Mutating an antibody Fv against an archaeal plasmid stabilization system protein

Target, a plasmid stabilization system protein from Archaea (possibly one domain of it): MGRYSVLISKKADKFLSSKIDKKIKRKILDEILDLEDFPFLALSHDMAKIKGRDNYYRFRIGSVRIIFRIEKSDRKIFIEKIDLRGSAYK

Starting Fv, with heavy (H:) and light (L:) chains each numbered sequentially: VH: EVQLVQSGAEVKKPGESLKISCKGSGYTFTFADIGWVRQMPGKGLEWMGIINPEESEARYSPSFQGQVTISADKSISTAYLQWSSLKASDTAMYYCARARRKDGFYVLDIWGQGTMVTVSS VL: DIQMTQSPSTLSASVGDRVTITCRASQSIGSYLAWYQQRPGKAPKLLIYKASTLHSGVPSRFSGSGSGTEFTLTISSLQPDDFATYYCQHSDKSPATLTFGQGTKVEIK

Backbone model:
Amino acid sequence: MGRYSVLISKKADKFLSSKIDKKIKRKILDEILDLEDFPFLALSHDMAKIKGRDNYYRFRIGSVRIIFRIEKSDRKIFIEKIDLRGSAYK
Amino acid sequence: EVQLVQSGAEVKKPGESLKISCKGSGYTFTFADIGWVRQMPGKGLEWMGIINPEESEARYSPSFQGQVTISADKSISTAYLQWSSLKASDTAMYYCARARRKDGFYVLDIWGQGTMVTVSS
Amino acid sequence: DIQMTQSPSTLSASVGDRVTITCRASQSIGSYLAWYQQRPGKAPKLLIYKASTLHSGVPSRFSGSGSGTEFTLTISSLQPDDFATYYCQHSDKSPATLTFGQGTKVEIK
């Protein structure tokens, strides 16, 4: 099985371009690239399938939540949204 | 597919300029750095330097500072290595590689196929 | 500056052999070491990072161990595709000081 291609939405890109701590941003980017190895990373992350949405998943890095979608046939992962868990993004 | 694709082989004369390219695909190019590695014929791997394509910030190994220019154009997901005046001693294979920070240290997890540069009279 | 020295420089082996390659750092580098394989005429590829973590898709016959100044790469049962040159690599927080060992060539006996 080849690696998944990981692509990012405009919405997620906007979050990453905001004023977030550089250290946290670097960790988020590295974790996003780790998705290339899906599904083998599931045990190392707080990852869960989203109920009622086929092929959608979330995982967390501290207070940051990442929503992604998997297209198995094309071997692509789309990062749909990144936000702060439990609060409105400021 | 996640990959780095480099420009083709070059045959040049001493004193000529050269710019070779490394195009990333299958991932968001600005999420990781691009490093350059030289391998002289029959020799080992030599680290040349790295660029953060989001910031266009290049850093060089001491052996290559002032010898080459590393640059990137994030709009076309491409990094470059260039010489203003080639020498015969620049004859080598040149690799680009995606550099990631894993636990605070750099690893090179995806490599381009290499660009052979031959400099001779 | 940290120097990475591999031993042996060249190793002759047969298919099925257990092969061990050593990388020594001139000062302690914790577990911050990676191993690469370069087959003849091919680009290098990442095998192991953080001294012992297998990169995705790398066969389980490859393993790494060590910390501090002494590290080993082990191939438990050498296969035809494993005749190659192996490089260790270290970096600290400054990517300018990333460095490779000089390589170990594994040849057919």

All structures and binding effects described here were predicted by computation, and none was measured.

Mutant 1. The H:Y27R and H:T28I variant was predicted to bind about as well as the starting Fv. In CDR-H1, H:Y27 had rested against L33 of the target (target residues carry no prefix), whereas the arginine lay against I8 and D13 and formed a salt bridge with D13. H:T28 had only grazed V6 and I8, while the isoleucine packed against V6, L33 and E36. The pose shifted and H:R101 paired with D30, but H:V2 left E36 and L:S56 stopped packing against D37. Gains and losses may have cancelled, and the starting Fv remained the current lead.

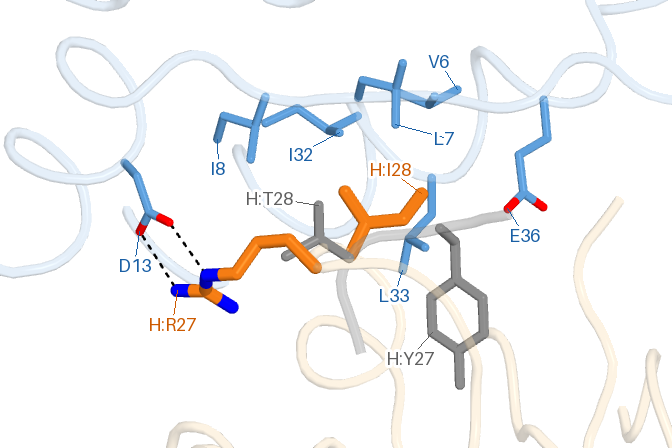
H:Y27R and H:T28I near target V6, I8, D13, L33 and E36, with old side chains in gray, new ones in orange and target residues in blue. Here and below, any dashes link polar atoms that lie close in one sampled model; the discussion ignores those that don't recur across predictions.

Mutant 2. H:G26Y made no appreciable difference to predicted binding. This CDR-H1 glycine only brushed S5 and V6, and the tyrosine did the same. A large ring adds little unless it finds a surface to lie against, and the mutation was not kept.

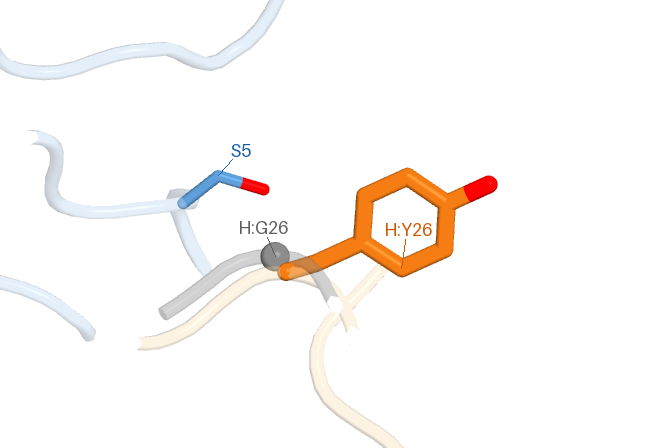
H:G26Y beside target S5.

Mutant 3. L:S31N with L:A96P was a probable wash in the model. Neither the CDR-L1 position nor the CDR-L3 position touched the target consistently, before or after mutation. H:R100 no longer sat close to the similarly charged R3, but this brought no evident benefit, and the current lead stayed.

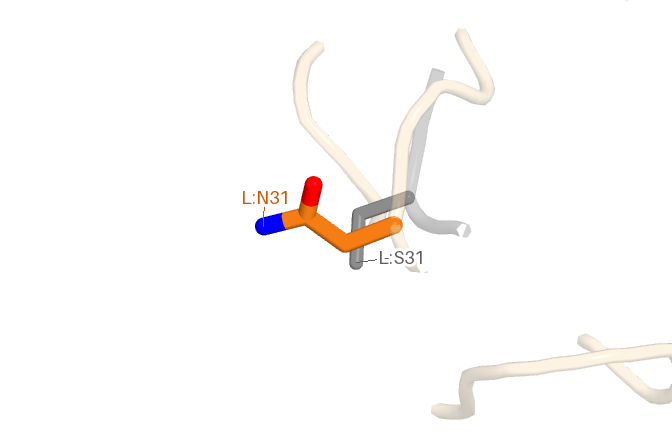
L:S31N, with no target residue near enough to be drawn.

Mutant 4. In the presence of H:Y27K, H:F31L and L:H55Y, predicted binding was diminished. H:F31 in CDR-H1 had covered a hydrophobic patch made of I8, L29, I32 and L33, and the smaller leucine no longer reached I32. The lysine gave up the contact of H:Y27 with L33, and the tyrosine in CDR-L2 lost the light touch of L:H55 on R3. In the shifted pose H:R100 gained a salt bridge to E36 but lost its hydrogen bond to the D30 backbone, while H:V2 and L:S56 lost their packing. Thinner hydrophobic coverage plausibly contributed, and the mutant was dropped.

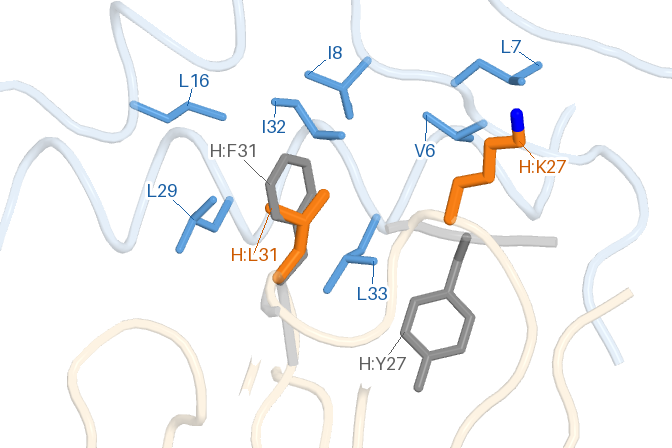
H:F31L and H:Y27K near target I8, L16, L29, I32 and L33.

Mutant 5. The H:F31I and H:R98V variant was expected to bind less well than the current lead. The Fv adopted a different pose, in which neither new residue held a contact with the target. The aromatic ring was gone from the hydrophobic patch, and so was the salt bridge from H:R98 in CDR-H3 to E36. Either loss could have dislodged the Fv, and neither mutation was kept.

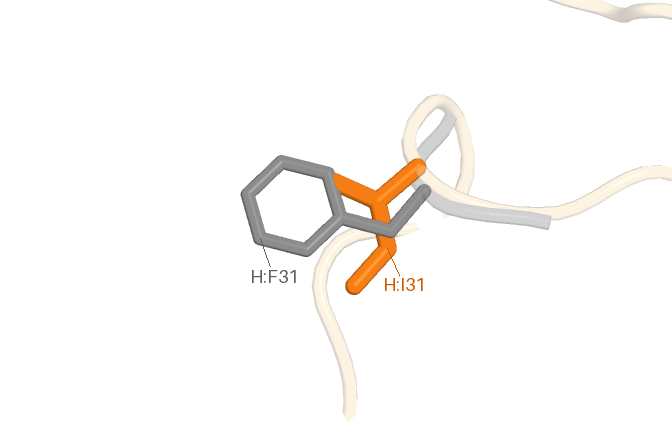
H:F31I, with the old binder laid onto the new pose and no target residue near enough to be drawn.

Mutant 6. Together, H:T28I, H:F31H and H:R98L made predicted binding far worse. No reliable pose emerged, so the new contacts could not be read. Histidine is more polar than phenylalanine and may have suited the hydrophobic patch poorly, while leucine could not replace the charge that H:R98 had offered E36. The mutant was discarded.

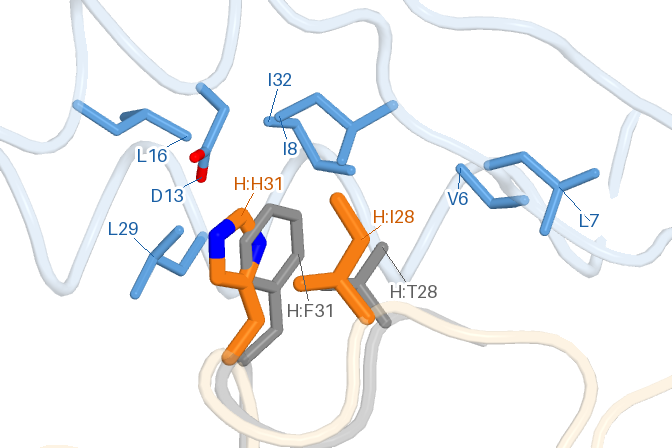
H:F31H and H:T28I laid onto the earlier pose, near target V6, I8, L16, L29 and I32.

Mutant 7. H:R98V with L:H55W was a severe impairment by prediction, and was rejected. Again the Fv could not be placed with confidence. H:F31 was intact this time, which cast suspicion on the loss of the H:R98 salt bridge to E36. However, a bulky tryptophan where L:H55 had just reached R3 might also have interfered.

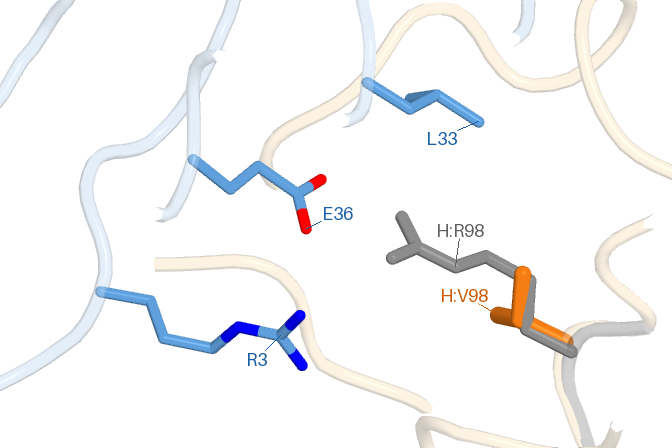
H:R98V laid onto the earlier pose, near target R3, L33 and E36.

Mutant 8. With H:R98L and L:S56Y present, computed binding fell sharply, and the current lead stood. The model settled on no dependable pose. L:S56 in CDR-L2 had touched and hydrogen-bonded to D37, an arrangement that a much longer tyrosine might not preserve. Every mutant so far that lacked H:R98 had fared worse, suggesting that its bridge to E36 outweighed its awkward closeness to R3, although it was never mutated alone.

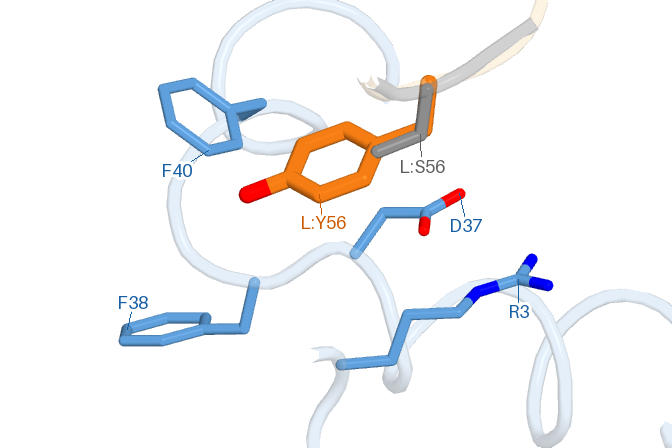
L:S56Y laid onto the earlier pose, near target R3, D37, F38 and F40.

Mutant 9. The H:T28I, H:N52L and H:A58T variant was predicted to bind better, and became the current lead. The isoleucine packed against L7 and I8, giving this target strand a more hydrophobic partner than threonine. In CDR-H2, H:L52 only skimmed R26, as the asparagine had, and position H:58 stayed clear of the target. Their neighbors did gain salt bridges, H:E54 with K25 and H:E55 with R26. The CDR-H2 mutations may have helped position these glutamates against the basic helix, but no single mutation could be credited.

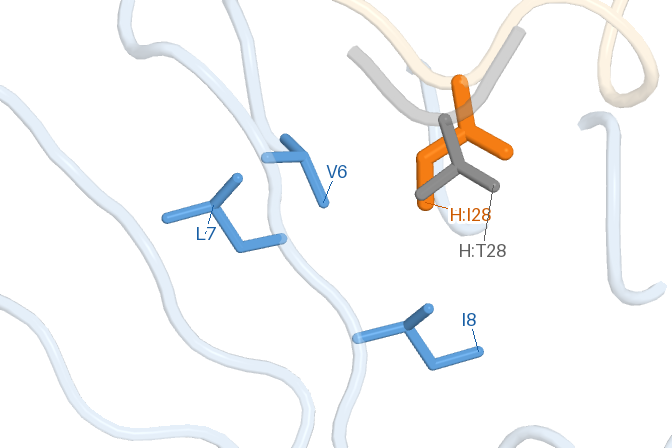
H:T28I beside target V6, L7 and I8.

Mutant 10. H:G26S, H:D109Y and L:S56I left the Fv with much weaker predicted binding than the current lead. H:D109 in CDR-H3 had formed a salt bridge with R3, despite lying near the acidic E36, and the tyrosine traded this for a hydrogen bond to E36. H:S26 merely grazed E36, and L:I56 added packing against F40 to the existing contact with D37. Meanwhile H:Y27 moved from L33 to I8 and D13, and H:F31 lost I32 and L33. The new contacts apparently could not repay the lost charge pair and hydrophobic packing, and the mutant was set aside.

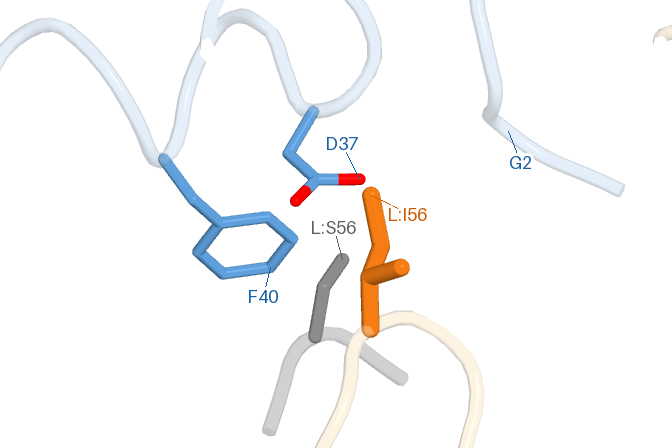
L:S56I near target G2, D37 and F40.

Mutant 11. The combination of H:A32F and H:D33G was a large computed setback, and was not kept. There was no trustworthy pose to inspect. In the current lead, H:A32 of CDR-H1 sat at the edge of L33, and H:D33 formed a salt bridge with R26. Glycine removed that charge, and phenylalanine may have been too large for the space occupied by alanine.

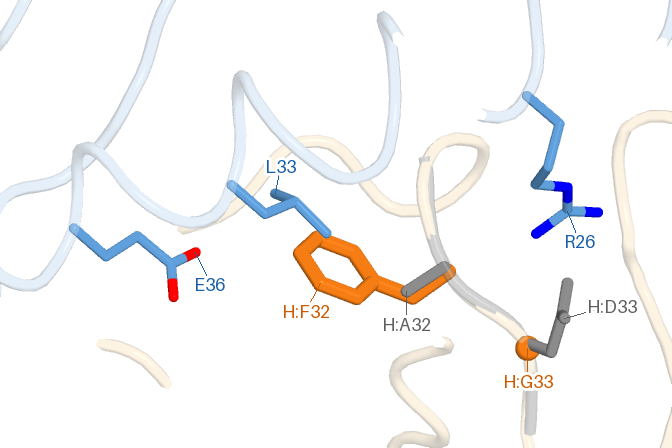
H:A32F and H:D33G laid onto the earlier pose, near target R26, L33 and E36.

Mutant 12. In the presence of H:G26S, H:L52D and H:R101H, modelled binding declined. H:S26 gained a backbone hydrogen bond to S5, H:D52 formed a salt bridge with R26, and the histidine in CDR-H3 was as marginal a contact as the arginine. However, H:E54 and H:E55 lost their bridges to K25 and R26, and H:Y27 came off L33. An extra acid in this already acidic loop may have displaced its neighbors instead of adding to them. The current lead was retained.

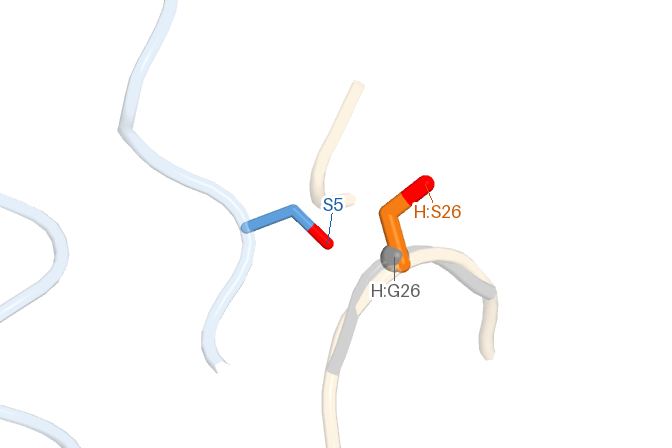
H:G26S beside target S5.

Mutant 13. The H:D33E variant was predicted to bind worse, and was dropped. Glutamate kept the charge and added only a methylene group, yet it made no lasting contact where aspartate had paired with R26. The bridges from H:E54 to K25 and from H:E55 to R26 disappeared too. Because this mutation came alone, it suggested that the acidic cluster depended on side-chain length as well as charge.

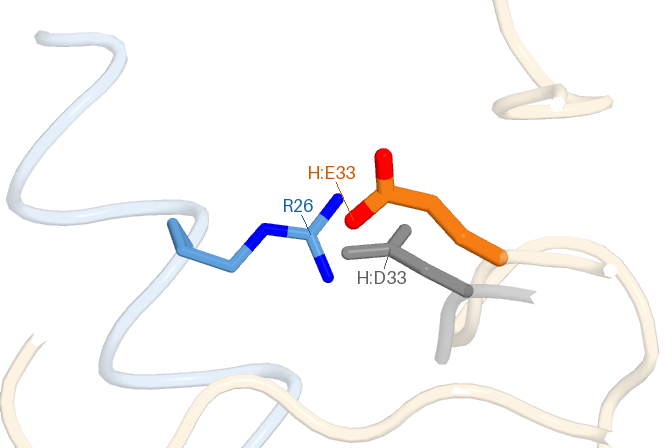
H:D33E near target R26.

Mutant 14. H:Y27R with H:F31Y improved predicted binding, and both entered the current lead. H:R27 gave up the tyrosine's contact with L33, packed against I8 and formed a salt bridge with D13. H:F31 had been lying on L16, L29, I32 and L33, whereas H:Y31 lay on I8, L16 and L29 and hydrogen-bonded to D13, including its backbone. As the pose shifted, L:H55 settled against R3 and H:V2 left E36. Tyrosine seemed to suit a hydrophobic patch with a polar rim, offering both a ring and a hydroxyl. H:Y27R had brought no net gain in mutant 1, but the background differed, so the credit could not be divided.

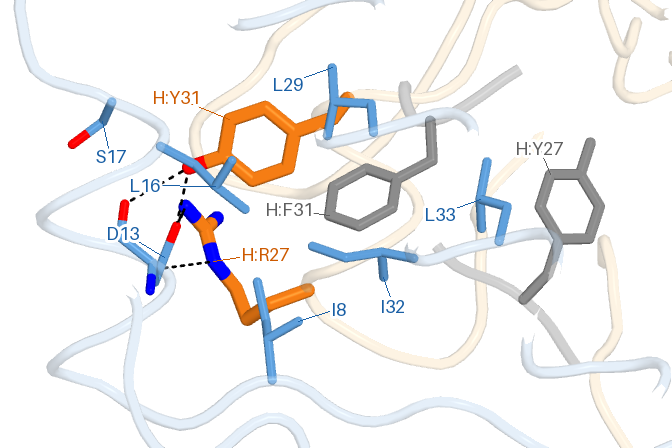
H:F31Y and H:Y27R near target I8, D13, L16, S17 and L29.

Mutant 15. On its own, H:R100V weakened predicted binding. This CDR-H3 arginine had packed against L33, hydrogen-bonded to the D30 backbone and formed a salt bridge with D34. Valine hardly reached L33, and the packing of H:R27 on I8 and of L:H55 on R3 also lapsed. The long, charged side chain was apparently worth its proximity to R3, and it was retained.

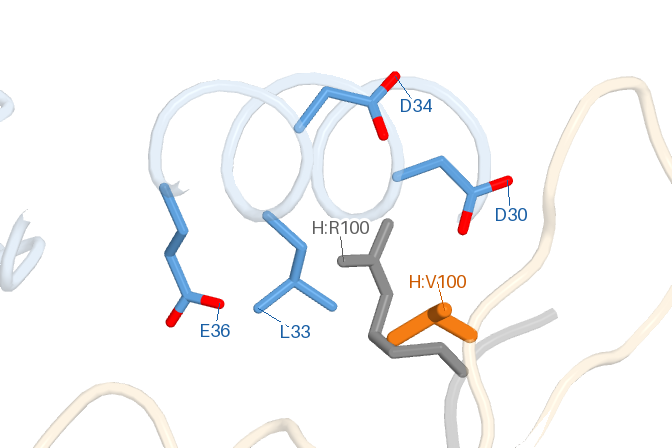
H:R100V near target D30, L33, D34 and E36.

Mutant 16. The H:R27S, H:Y31N and H:R101I variant was expected to bind far less well, and was discarded. It yielded no credible pose. Serine could not reproduce the salt bridge to D13, and asparagine lacked the ring that had covered I8, L16 and L29. Removing H:R101, which had pressed against the similarly charged R26, might have eased a repulsion, but any such relief did not rescue the mutant.

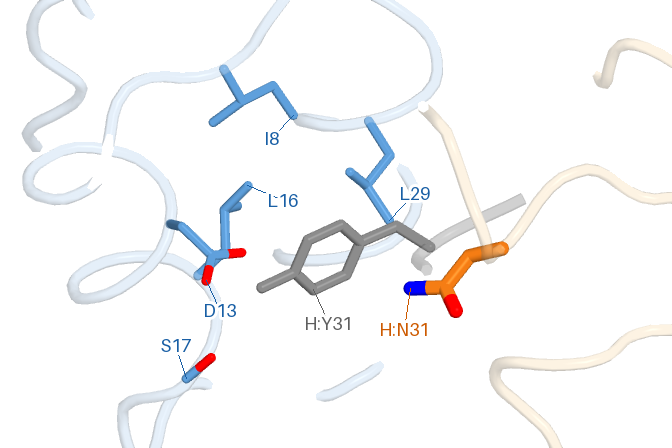
H:Y31N laid onto the earlier pose, near target I8, D13, L16, S17 and L29.

Mutant 17. L:S56T alone raised predicted binding, and was carried into the current lead. By this stage the serine packed against R3 but no longer hydrogen-bonded to D37. Threonine kept the R3 contact and restored that bond. Its extra methyl group may have held the hydroxyl in a useful orientation, something the tyrosine and isoleucine tried earlier could not offer in so compact a form.

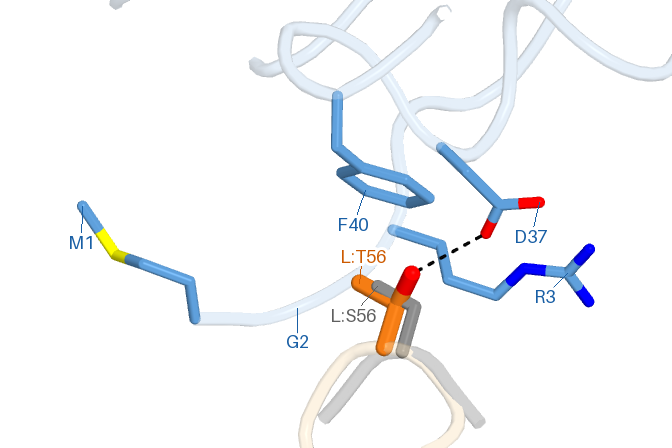
L:S56T near target M1, G2, R3, D37 and F40.

Mutant 18. H:Y31F, H:R100A and H:R101K brought a steep drop in computed binding, and were not kept. Phenylalanine still covered I8, L16 and L29, but lost the hydrogen bonds that tyrosine had been making to D13 and S17. Alanine abandoned the contacts of H:R100 with D30, L33 and D34, and H:K101 only brushed D30. H:I28 gained V6, but H:R27 stopped packing against I8 and H:K102 came close to the positive R3. The loss of H:R100 probably contributed, as in mutant 15, and the missing hydroxyl may have added to the cost.

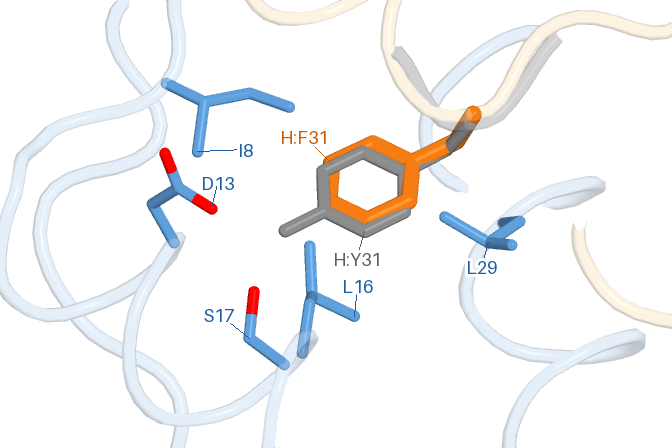
H:Y31F near target I8, D13, L16, S17 and L29.

The best design overall was mutant 17, which carried H:Y27R, H:T28I, H:F31Y, H:N52L, H:A58T and L:S56T. It was predicted to bind far better than the starting Fv, with a confidently modelled interface.

Final Fv: VH: EVQLVQSGAEVKKPGESLKISCKGSGRIFTYADIGWVRQMPGKGLEWMGIILPEESETRYSPSFQGQVTISADKSISTAYLQWSSLKASDTAMYYCARARRKDGFYVLDIWGQGTMVTVSS VL: DIQMTQSPSTLSASVGDRVTITCRASQSIGSYLAWYQQRPGKAPKLLIYKASTLHTGVPSRFSGSGSGTEFTLTISSLQPDDFATYYCQHSDKSPATLTFGQGTKVEIK

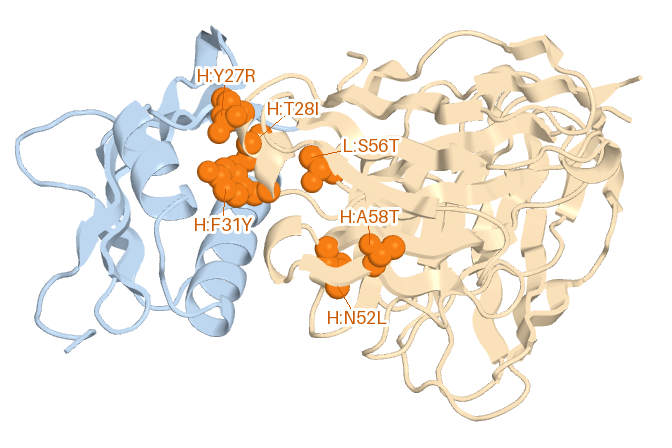
The final complex, with the target in pale blue, the binder in pale orange and side chains that differ from the start as orange spheres.

Against this target, the predictions favored a hydrophobic center surrounded by matched charges. At H:31 they favored a large aromatic ring over I8, L16 and L29, with tyrosine also bonding to D13 and S17. Beside it in the best design, H:R27 paired with D13 and H:I28 packed against L33, although neither was tested alone. The basic K25 and R26 were met by the acids H:D33, H:E54 and H:E55, with the short aspartate preferred at H:33. The acidic D34 and E36 were met by H:R100, H:K102 and H:R98, while H:D109 paired with R3. On the light chain, a small hydroxyl-bearing residue, preferably threonine, suited L:56 between R3 and D37, with L:H55 resting on R3 and the L:G57 backbone bonding to M1.

The predictions disfavored a hydrophobic replacement for H:R100 and a longer acid at H:33, each shown by a single mutation. Evidence from combined mutations also argued against removing the charges at H:98 or H:109, shrinking the ring at H:31, adding bulk at H:32, L:55 or L:56, and crowding another acid into H:52. Changes confined to positions that scarcely reached the target were sometimes simply neutral, and a new contact tended to pay off only when the surrounding salt bridges and hydrophobic coverage survived.